Editing a nanobody against a phage tail protein

The binder covers a patch of a phage tail protein where a helix lies beside several loops, mixing acidic side chains with small and polar ones. Structures and outcomes here are all computed, not measured.

The target sequence: MTIQLGTTLRNALLDQIETTAGTAPKVQIRSGAQPANCAAADSGTLLAEITLDADWASAASAGVKTFTGLPKSAVASGTGTAAHYRFKDSAGTVTHMQGTVTATGGGGDMTIDNTSVASGQTVQITSWTITAPGA

The starting nanobody, numbered sequentially rather than by an antibody scheme: EVQLVESGGGLVQAGGSLGLSCSASGLTLEILSSGWYRQAPGKQREFVARIHSSGSTLYADTVKGRFTISRDNAKNTVYLQMNSLKPEDTAVYYCSSEDSGRTRYWGQGTLVTVSS

Folding the sequences together gives this model.
């Protein structure tokens, strides 16, 4: 499939993430491989849950959505190796996105300060952006 | 020169309504993301509402269902309709827009006081 999307449309699609997820969404950092899709049940051990700011992203620009208020932290509730995230509404009910997690510089969709997580440790999201497909 | 100018603030009784306007010059609001923030005395500025260039909107939970953001592209103006006002809505309301270079512009603010 070679459908290309113009920049205005790509920005609009990315900005819909904010409108759909709402304010103060939750990011769960979890061990193990991510589920097959966002509709699938959560997998792995919940290592940390980070609640983002009410105003948690910039307007999309040049086909990129940048998450703001980073670095953002929470205290880990579990022990394990962080491998994926699940991004949910503020009630924690609907998973709107999921992707890979690595340490800073590891090339994951989201990065955190250290993927080796022990209960009681602070887990910090250090970077996160989304590039719209179809360029 | 970029300017954002808010108007429409004032004193209103609880349960009442008030409409705010934000007129822009030096910016084309149709292609930008614009919004409203508010700051009560002694508190941090907080997000109220945003309208994206596409027309999609986002509201803080504390105002959802009571406030409506809109934009008139012909007048280059963003509005905030505030209904069912509460004393807790008392604040200076600021208009803001973010351009593609990620520069955020702010107006000078308009005071809204909601009396009980």
């Amino acid at each position: 499939m070679t459908i290309q999307l113009g920049t205005t449309l790509r920005n609009a699609l990315l900005d819909q993430i904010e409108t759909t997820a709402g304010t103060a969404p939750k990011v769960q950092i979890r061990s193990g491989a991510q589920p097959a899709n966002c509709a699938a049940a959560d997998s792995g051990t919940l290592l940390a849950e980070i609640t983002l700011d009410a105003d948690w992203a910039s307007a999309a620009s040049a086909g990129v959505k940048t998450f703001t208020g980073l670095p953002k932290s929470a205290v880990a509730s579990g022990t394990g190796t962080a491998a994926h995230y699940r991004f949910k509404d503020s009630a924690g009910t609907v998973t709107h996105m999921q992707g890979t997690v690595t340490a800073t510089g590891g090339g994951g969709d989201m990065t955190i300060d250290n993927t080796s997580v022990a209960s009681g440790q602070t887990v910090q999201i250090t970077s996160w952006t989304i590039t719209a497909p179809g360029a | 020169e970029v300017q954002l100018v808010e108007s429409g603030g004032g004193l209103v009784q609880a349960g009442g309504s008030l409409g705010l306007s934000c007129s822009a010059s030096g910016l084309t609001l149709e292609i930008l993301s614009s919004g409203w923030y508010r700051q009560a005395p002694g508190k941090q500025r907080e997000f109220v509402a945003r309208i994206h260039s596409s027309g999609s909107t986002l509201y803080a939970d504390t105002v959802k269902g009571r406030f409506t953001i809109s934009r008139d592209n012909a007048k280059n103006t963003v509005y905030l309709q505030m209904n069912s006002l509460k004393p807790e809505d008392t604040a200076v309301y600021y208009c803001s827009s973010e351009d593609s270079g990620r520069t955020r512009y702010w107006g000078q603010g308009t005071l809204v006081t909601v009396s009980s």

At the start, the binder's CDR2 meets the helix, with R50 forming salt bridges to target E18 and D55. Framework residues Y37 and F47 also touch D55, while CDR3 reaches target S58, A59, S61 and T66. Edits always name binder residues, and the starting design is the first running best.

The first candidate is S33->V in CDR1, where the serine only grazes target A59. The variant's predicted binding underperforms the running best. No reliable pose emerges, so any explanation is tentative, but a branched side chain may fit poorly here.

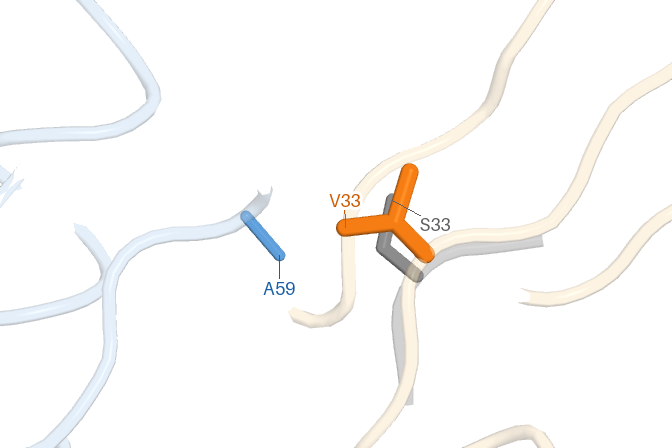
S33->V beside target A59, with the old side chain gray, the new one orange and target residues blue. Each close-up shows one of several predicted models, with close polar atoms joined by dashes; the description keeps to bonds found in a majority of the models.

S33->K replaces the same lightly touching serine with a long, positive side chain. Swap it in and the nanobody ends up a weaker predicted binder. Its placement is again uncertain. Since valine and lysine both outsize serine, space may be limited.

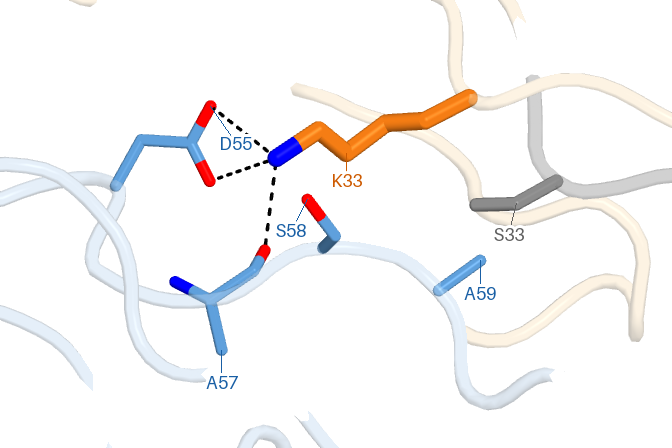
S33->K with target D55, A57, S58 and A59.

Next comes L32->T + S53->D + Y59->G. Neither L32 in CDR1 nor S53 in CDR2 has a steady target contact, and Y59 in CDR2 just brushes target T23. Per the model, the combination probably impairs recognition of the target. There is no dependable pose to interpret. Glycine could loosen the strand carrying position 59, but the edits are not separated.

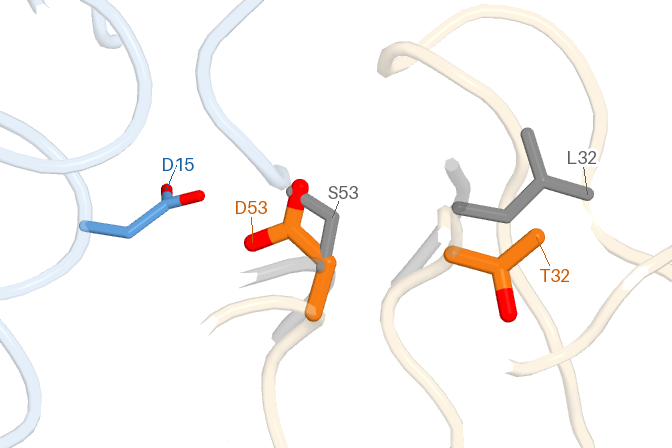
S53->D and L32->T with target D15.

S56->Y changes a CDR2 serine that hydrogen-bonds to and rests against target T19. Due to this edit, the predicted interaction is undermined. The model cannot place the variant confidently; perhaps a rigid ring is awkward so close to the helix.

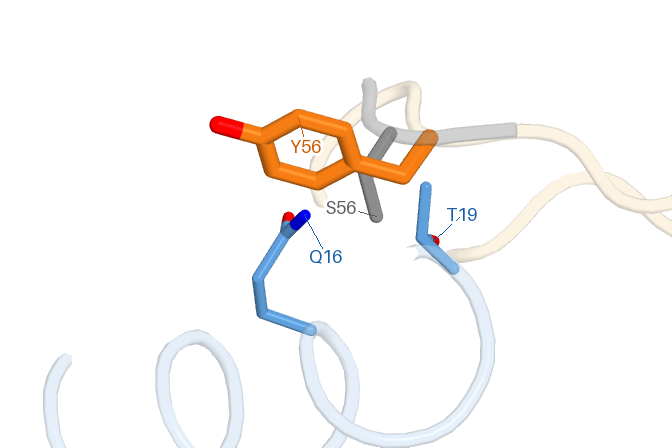
S56->Y with target Q16 and T19.

Here S33->R + L58->Y + R102->K is examined. S33 grazes target A59, L58 in CDR2 lies against E18, G22 and T23, and R102 in CDR3 hydrogen-bonds to T66. Predicted binding is diminished, and no trustworthy pose results. Extra bulk at 33 or 58 is a possible cause.

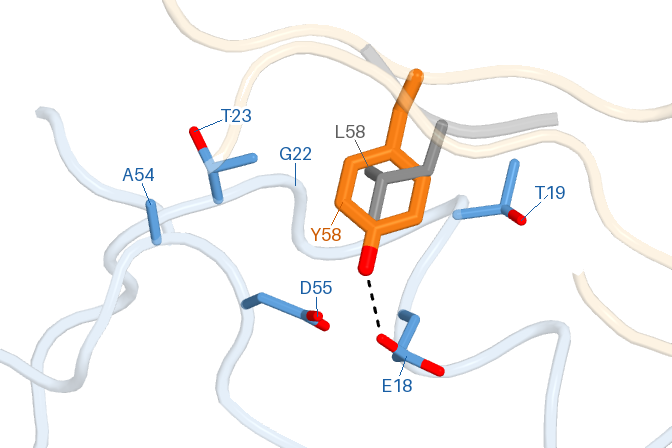
L58->Y with target E18, T19, G22, T23, A54 and D55.

L32->T + S53->D + R102->G alters two residues without steady contacts and the arginine bonded to target T66. This variant's predicted binding far outperforms the running best, and all three edits are carried forward.

Binder T32 now grazes target A59, G102 has no steady contact, and D53 sits near the like-charged target D15. Binder F47 gains packing with target A54, R50 with D55, and H52 with E18, while the R50 salt bridge to E18 and the S56 hydrogen bond to T19 disappear. The binder may be settling into a snugger position. The earlier candidate sharing L32->T + S53->D suggests that keeping Y59, removing R102, or both matter.

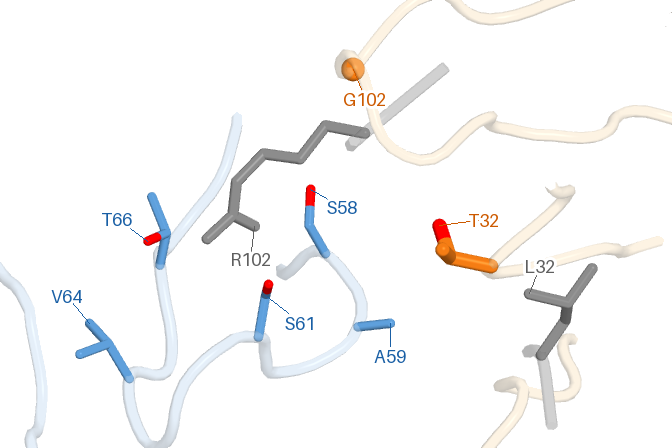
R102->G and L32->T with target S58, A59, S61, V64 and T66.

R104->N replaces a CDR3 arginine that forms a salt bridge with target D55. With it, the nanobody ends up a stronger predicted binder, so the edit joins the running best. N104 makes no steady contact, and binder R50 loses a hydrogen bond to the backbone of target A57. These losses do not explain the gain, though a second arginine at D55 may be redundant beside R50.

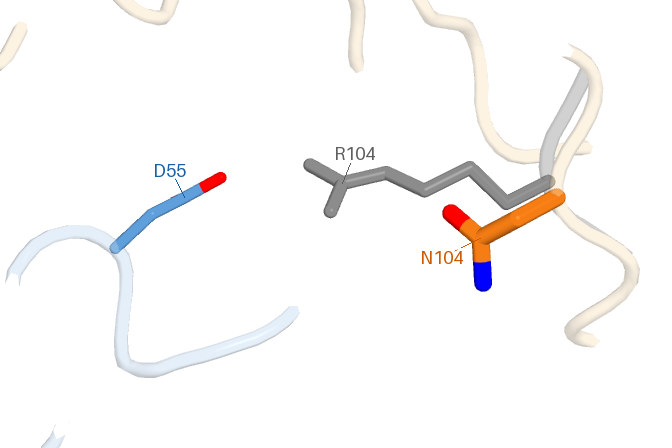
R104->N with target D55.

H52->Y + S56->V changes two CDR2 residues. In the running best, H52 lies against target D15, E18, S58 and A59 and hydrogen-bonds to E18, while S56 touches D15 and hydrogen-bonds to Q16. Per the model, the pair probably impairs recognition severely.

Y52 keeps the E18 bond but loses S58, and V56 cannot hydrogen-bond to Q16. Binder Y37 and R50 also lose packing with target D55, as does L58 with G22. The larger ring may be prying the surfaces apart, though valine could share the blame.

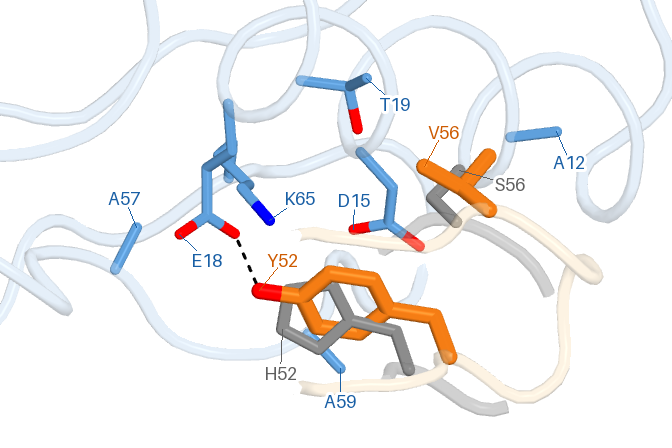
H52->Y and S56->V with target A12, D15, E18, T19, A57, A59 and K65.

L58->P replaces the leucine covering target G22 and T23. Due to this edit, the predicted interaction is badly undermined. Proline touches E18 instead. Binder S56 regains its bond to target T19, but the T57 backbone loses its own, and H52 loses packing with E18. Proline probably both distorts the strand and leaves leucine's patch uncovered.

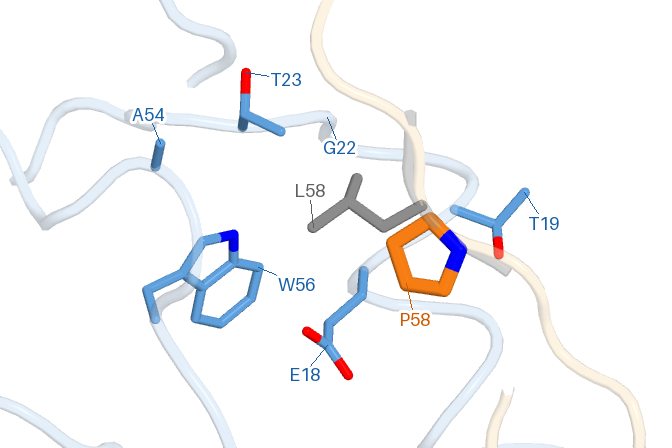
L58->P with target E18, T19, G22, T23, A54 and W56.

Here S56->D + L58->Y is examined, replacing the serine at target D15 and Q16 and the leucine at G22 and T23. Predicted binding is greatly diminished, with no convincing pose. Aspartate could repel D15, and tyrosine could be too large for leucine's place.

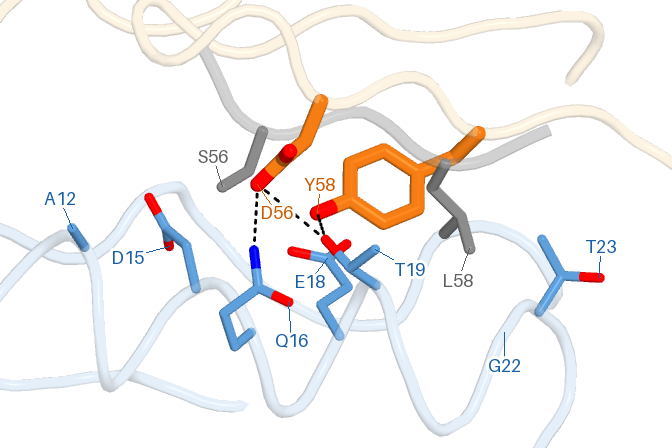
L58->Y and S56->D with target A12, D15, Q16, E18, T19, G22 and T23.

T57->L changes a CDR2 residue whose backbone hydrogen-bonds to target T19. The variant's predicted binding underperforms the running best. That bond survives, so the contacts offer no explanation. Threonine's preference for extended strands might help hold this segment in shape.

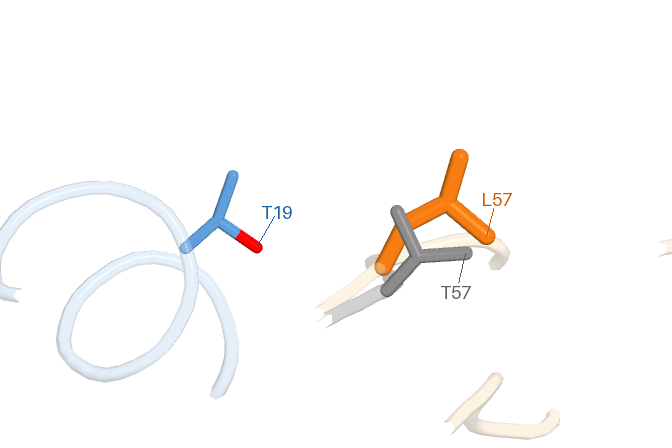
T57->L with target T19.

S33->V is now tried on the current running best, where the serine still only grazes target A59. Swap it in and the nanobody ends up a much weaker predicted binder, without a reliable pose. Seeing this in two backgrounds supports the idea that position 33 needs to stay small.

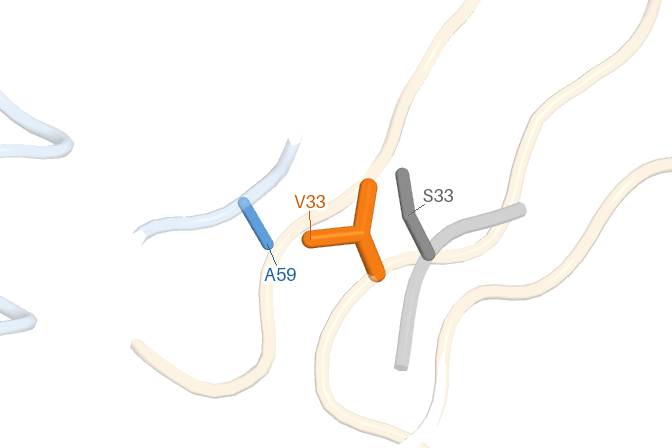
S33->V with target A59.

H52->Y + S56->T replaces the histidine bridging target helix and loop, and the serine bonded to Q16. Per the model, these edits probably impair recognition greatly.

T56 hydrogen-bonds to both Q16 and T19, and Y52 keeps its E18 bond but loses packing with E18 and S58. Binder R50 and E98 gain bonds to the target backbone, while the S54 bond to D15, the E98 bond to S58 and Y37's packing with D55 vanish. Because position 56 keeps its hydrogen bonding this time, suspicion falls on tyrosine, although it is never tested alone.

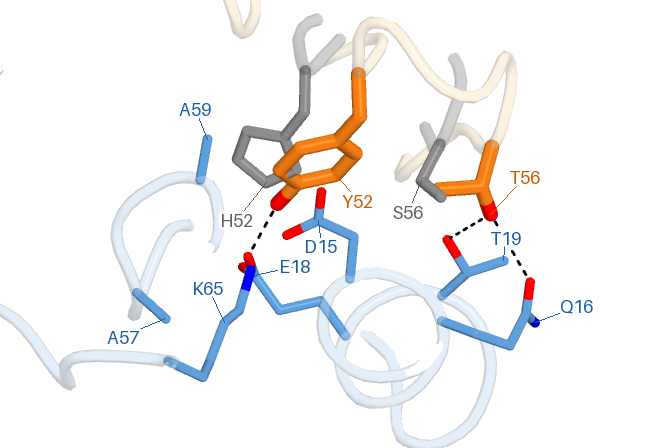
H52->Y and S56->T with target D15, Q16, E18, T19, A57, A59 and K65.

H52->L + S56->N alters the same residues, bonded to target E18 and Q16 respectively. Due to these edits, the predicted interaction is severely undermined, and the pose is uncertain. Leucine's side chain cannot hydrogen-bond to E18, which may contribute.

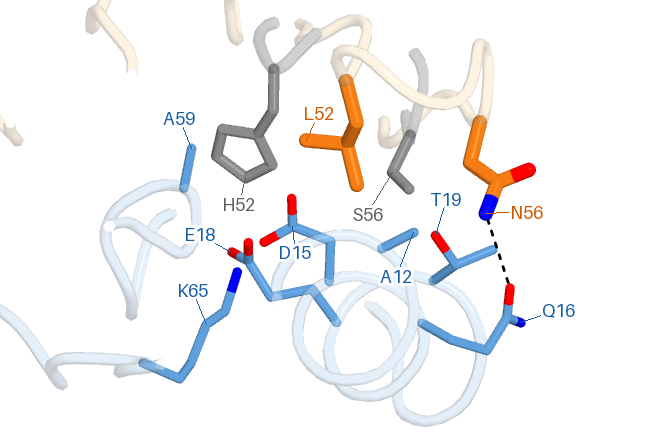
H52->L and S56->N with target A12, D15, Q16, E18, T19, A59 and K65.

Here R50->P + S56->G + L58->V is examined. It replaces R50's salt bridge to target D55, S56's bond to Q16, and L58's cover over G22 and T23. Predicted binding is greatly diminished, and no credible pose remains. Losing the charge pair while forcing proline into a strand is a plausible cause, but three contacts change at once.

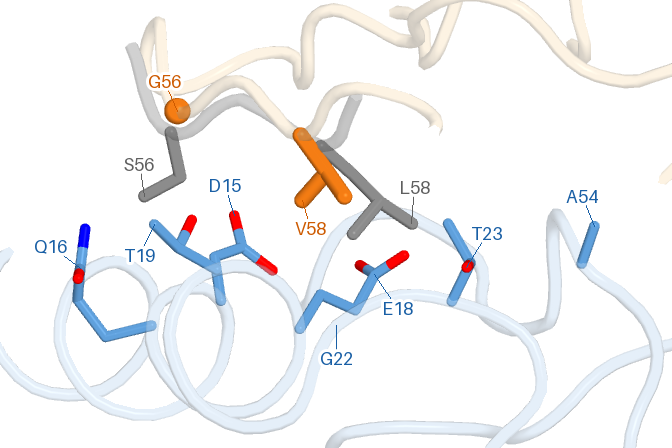
L58->V and S56->G laid onto the earlier design's pose, with target D15, Q16, E18, T19, G22, T23 and A54.

S56->K + Y59->F changes the serine at target D15 and Q16 and the tyrosine brushing T23. The variant's predicted binding outperforms the running best, and both edits are kept. K56 preserves the Q16 hydrogen bond and lies along A12, D15 and Q16, while F59 still only brushes T23. A flexible, positive side chain plausibly suits this acidic helix, though no salt bridge appears and phenylalanine may contribute.

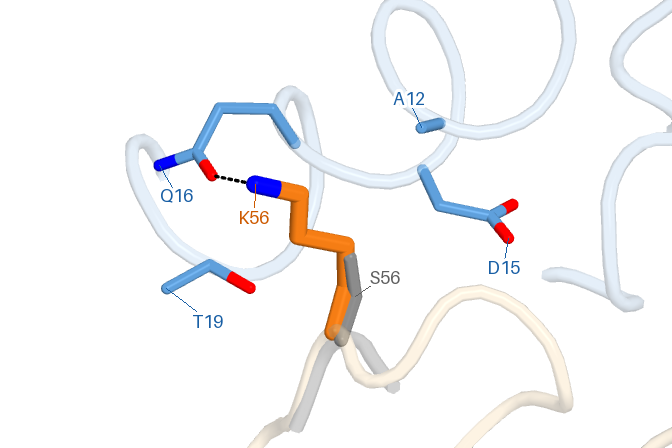
S56->K with target A12, D15, Q16 and T19.

The best design overall carries L32->T + S53->D + S56->K + Y59->F + R102->G + R104->N. It has a confidently modelled interface and is predicted to bind far better than the start.

Its sequence: EVQLVESGGGLVQAGGSLGLSCSASGLTLEITSSGWYRQAPGKQREFVARIHDSGKTLFADTVKGRFTISRDNAKNTVYLQMNSLKPEDTAVYYCSSEDSGGTNYWGQGTLVTVSS

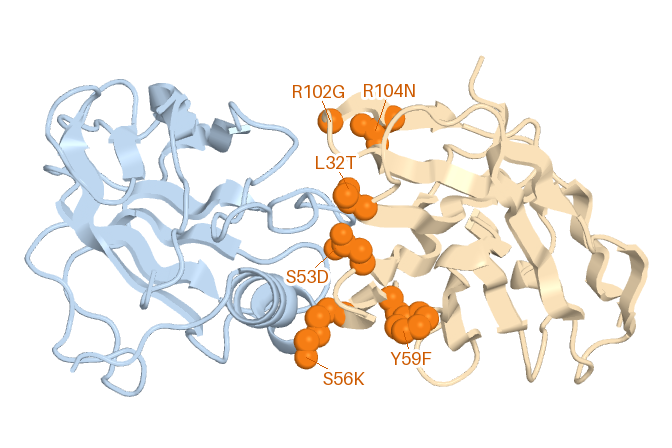
The final complex, with the target pale blue, the binder pale orange and the side chains that differ from the start as orange spheres.

The predictions favor a binder that holds the helix and neighboring loops together. Around target D55, they favor arginine at binder position 50, supported by aromatic Y37 and F47. Along the helix, they favor histidine at 52 bonded to E18, serine at 54 bonded to D15, lysine at 56 reaching Q16, and threonine at 57 with its backbone bonded to T19. Leucine at 58 covers G22 and T23, and binder E98 bonds to target S58.

The predictions disfavor larger residues at 33, tyrosine at 56, leucine at 57 and proline at 58. Combinations that replace H52 or R50, or put tyrosine at 58, also fare poorly. Positive charge is not useful everywhere on this acidic surface: the favored design does without the arginines at 102 and 104, and even tolerates D53 near target D15.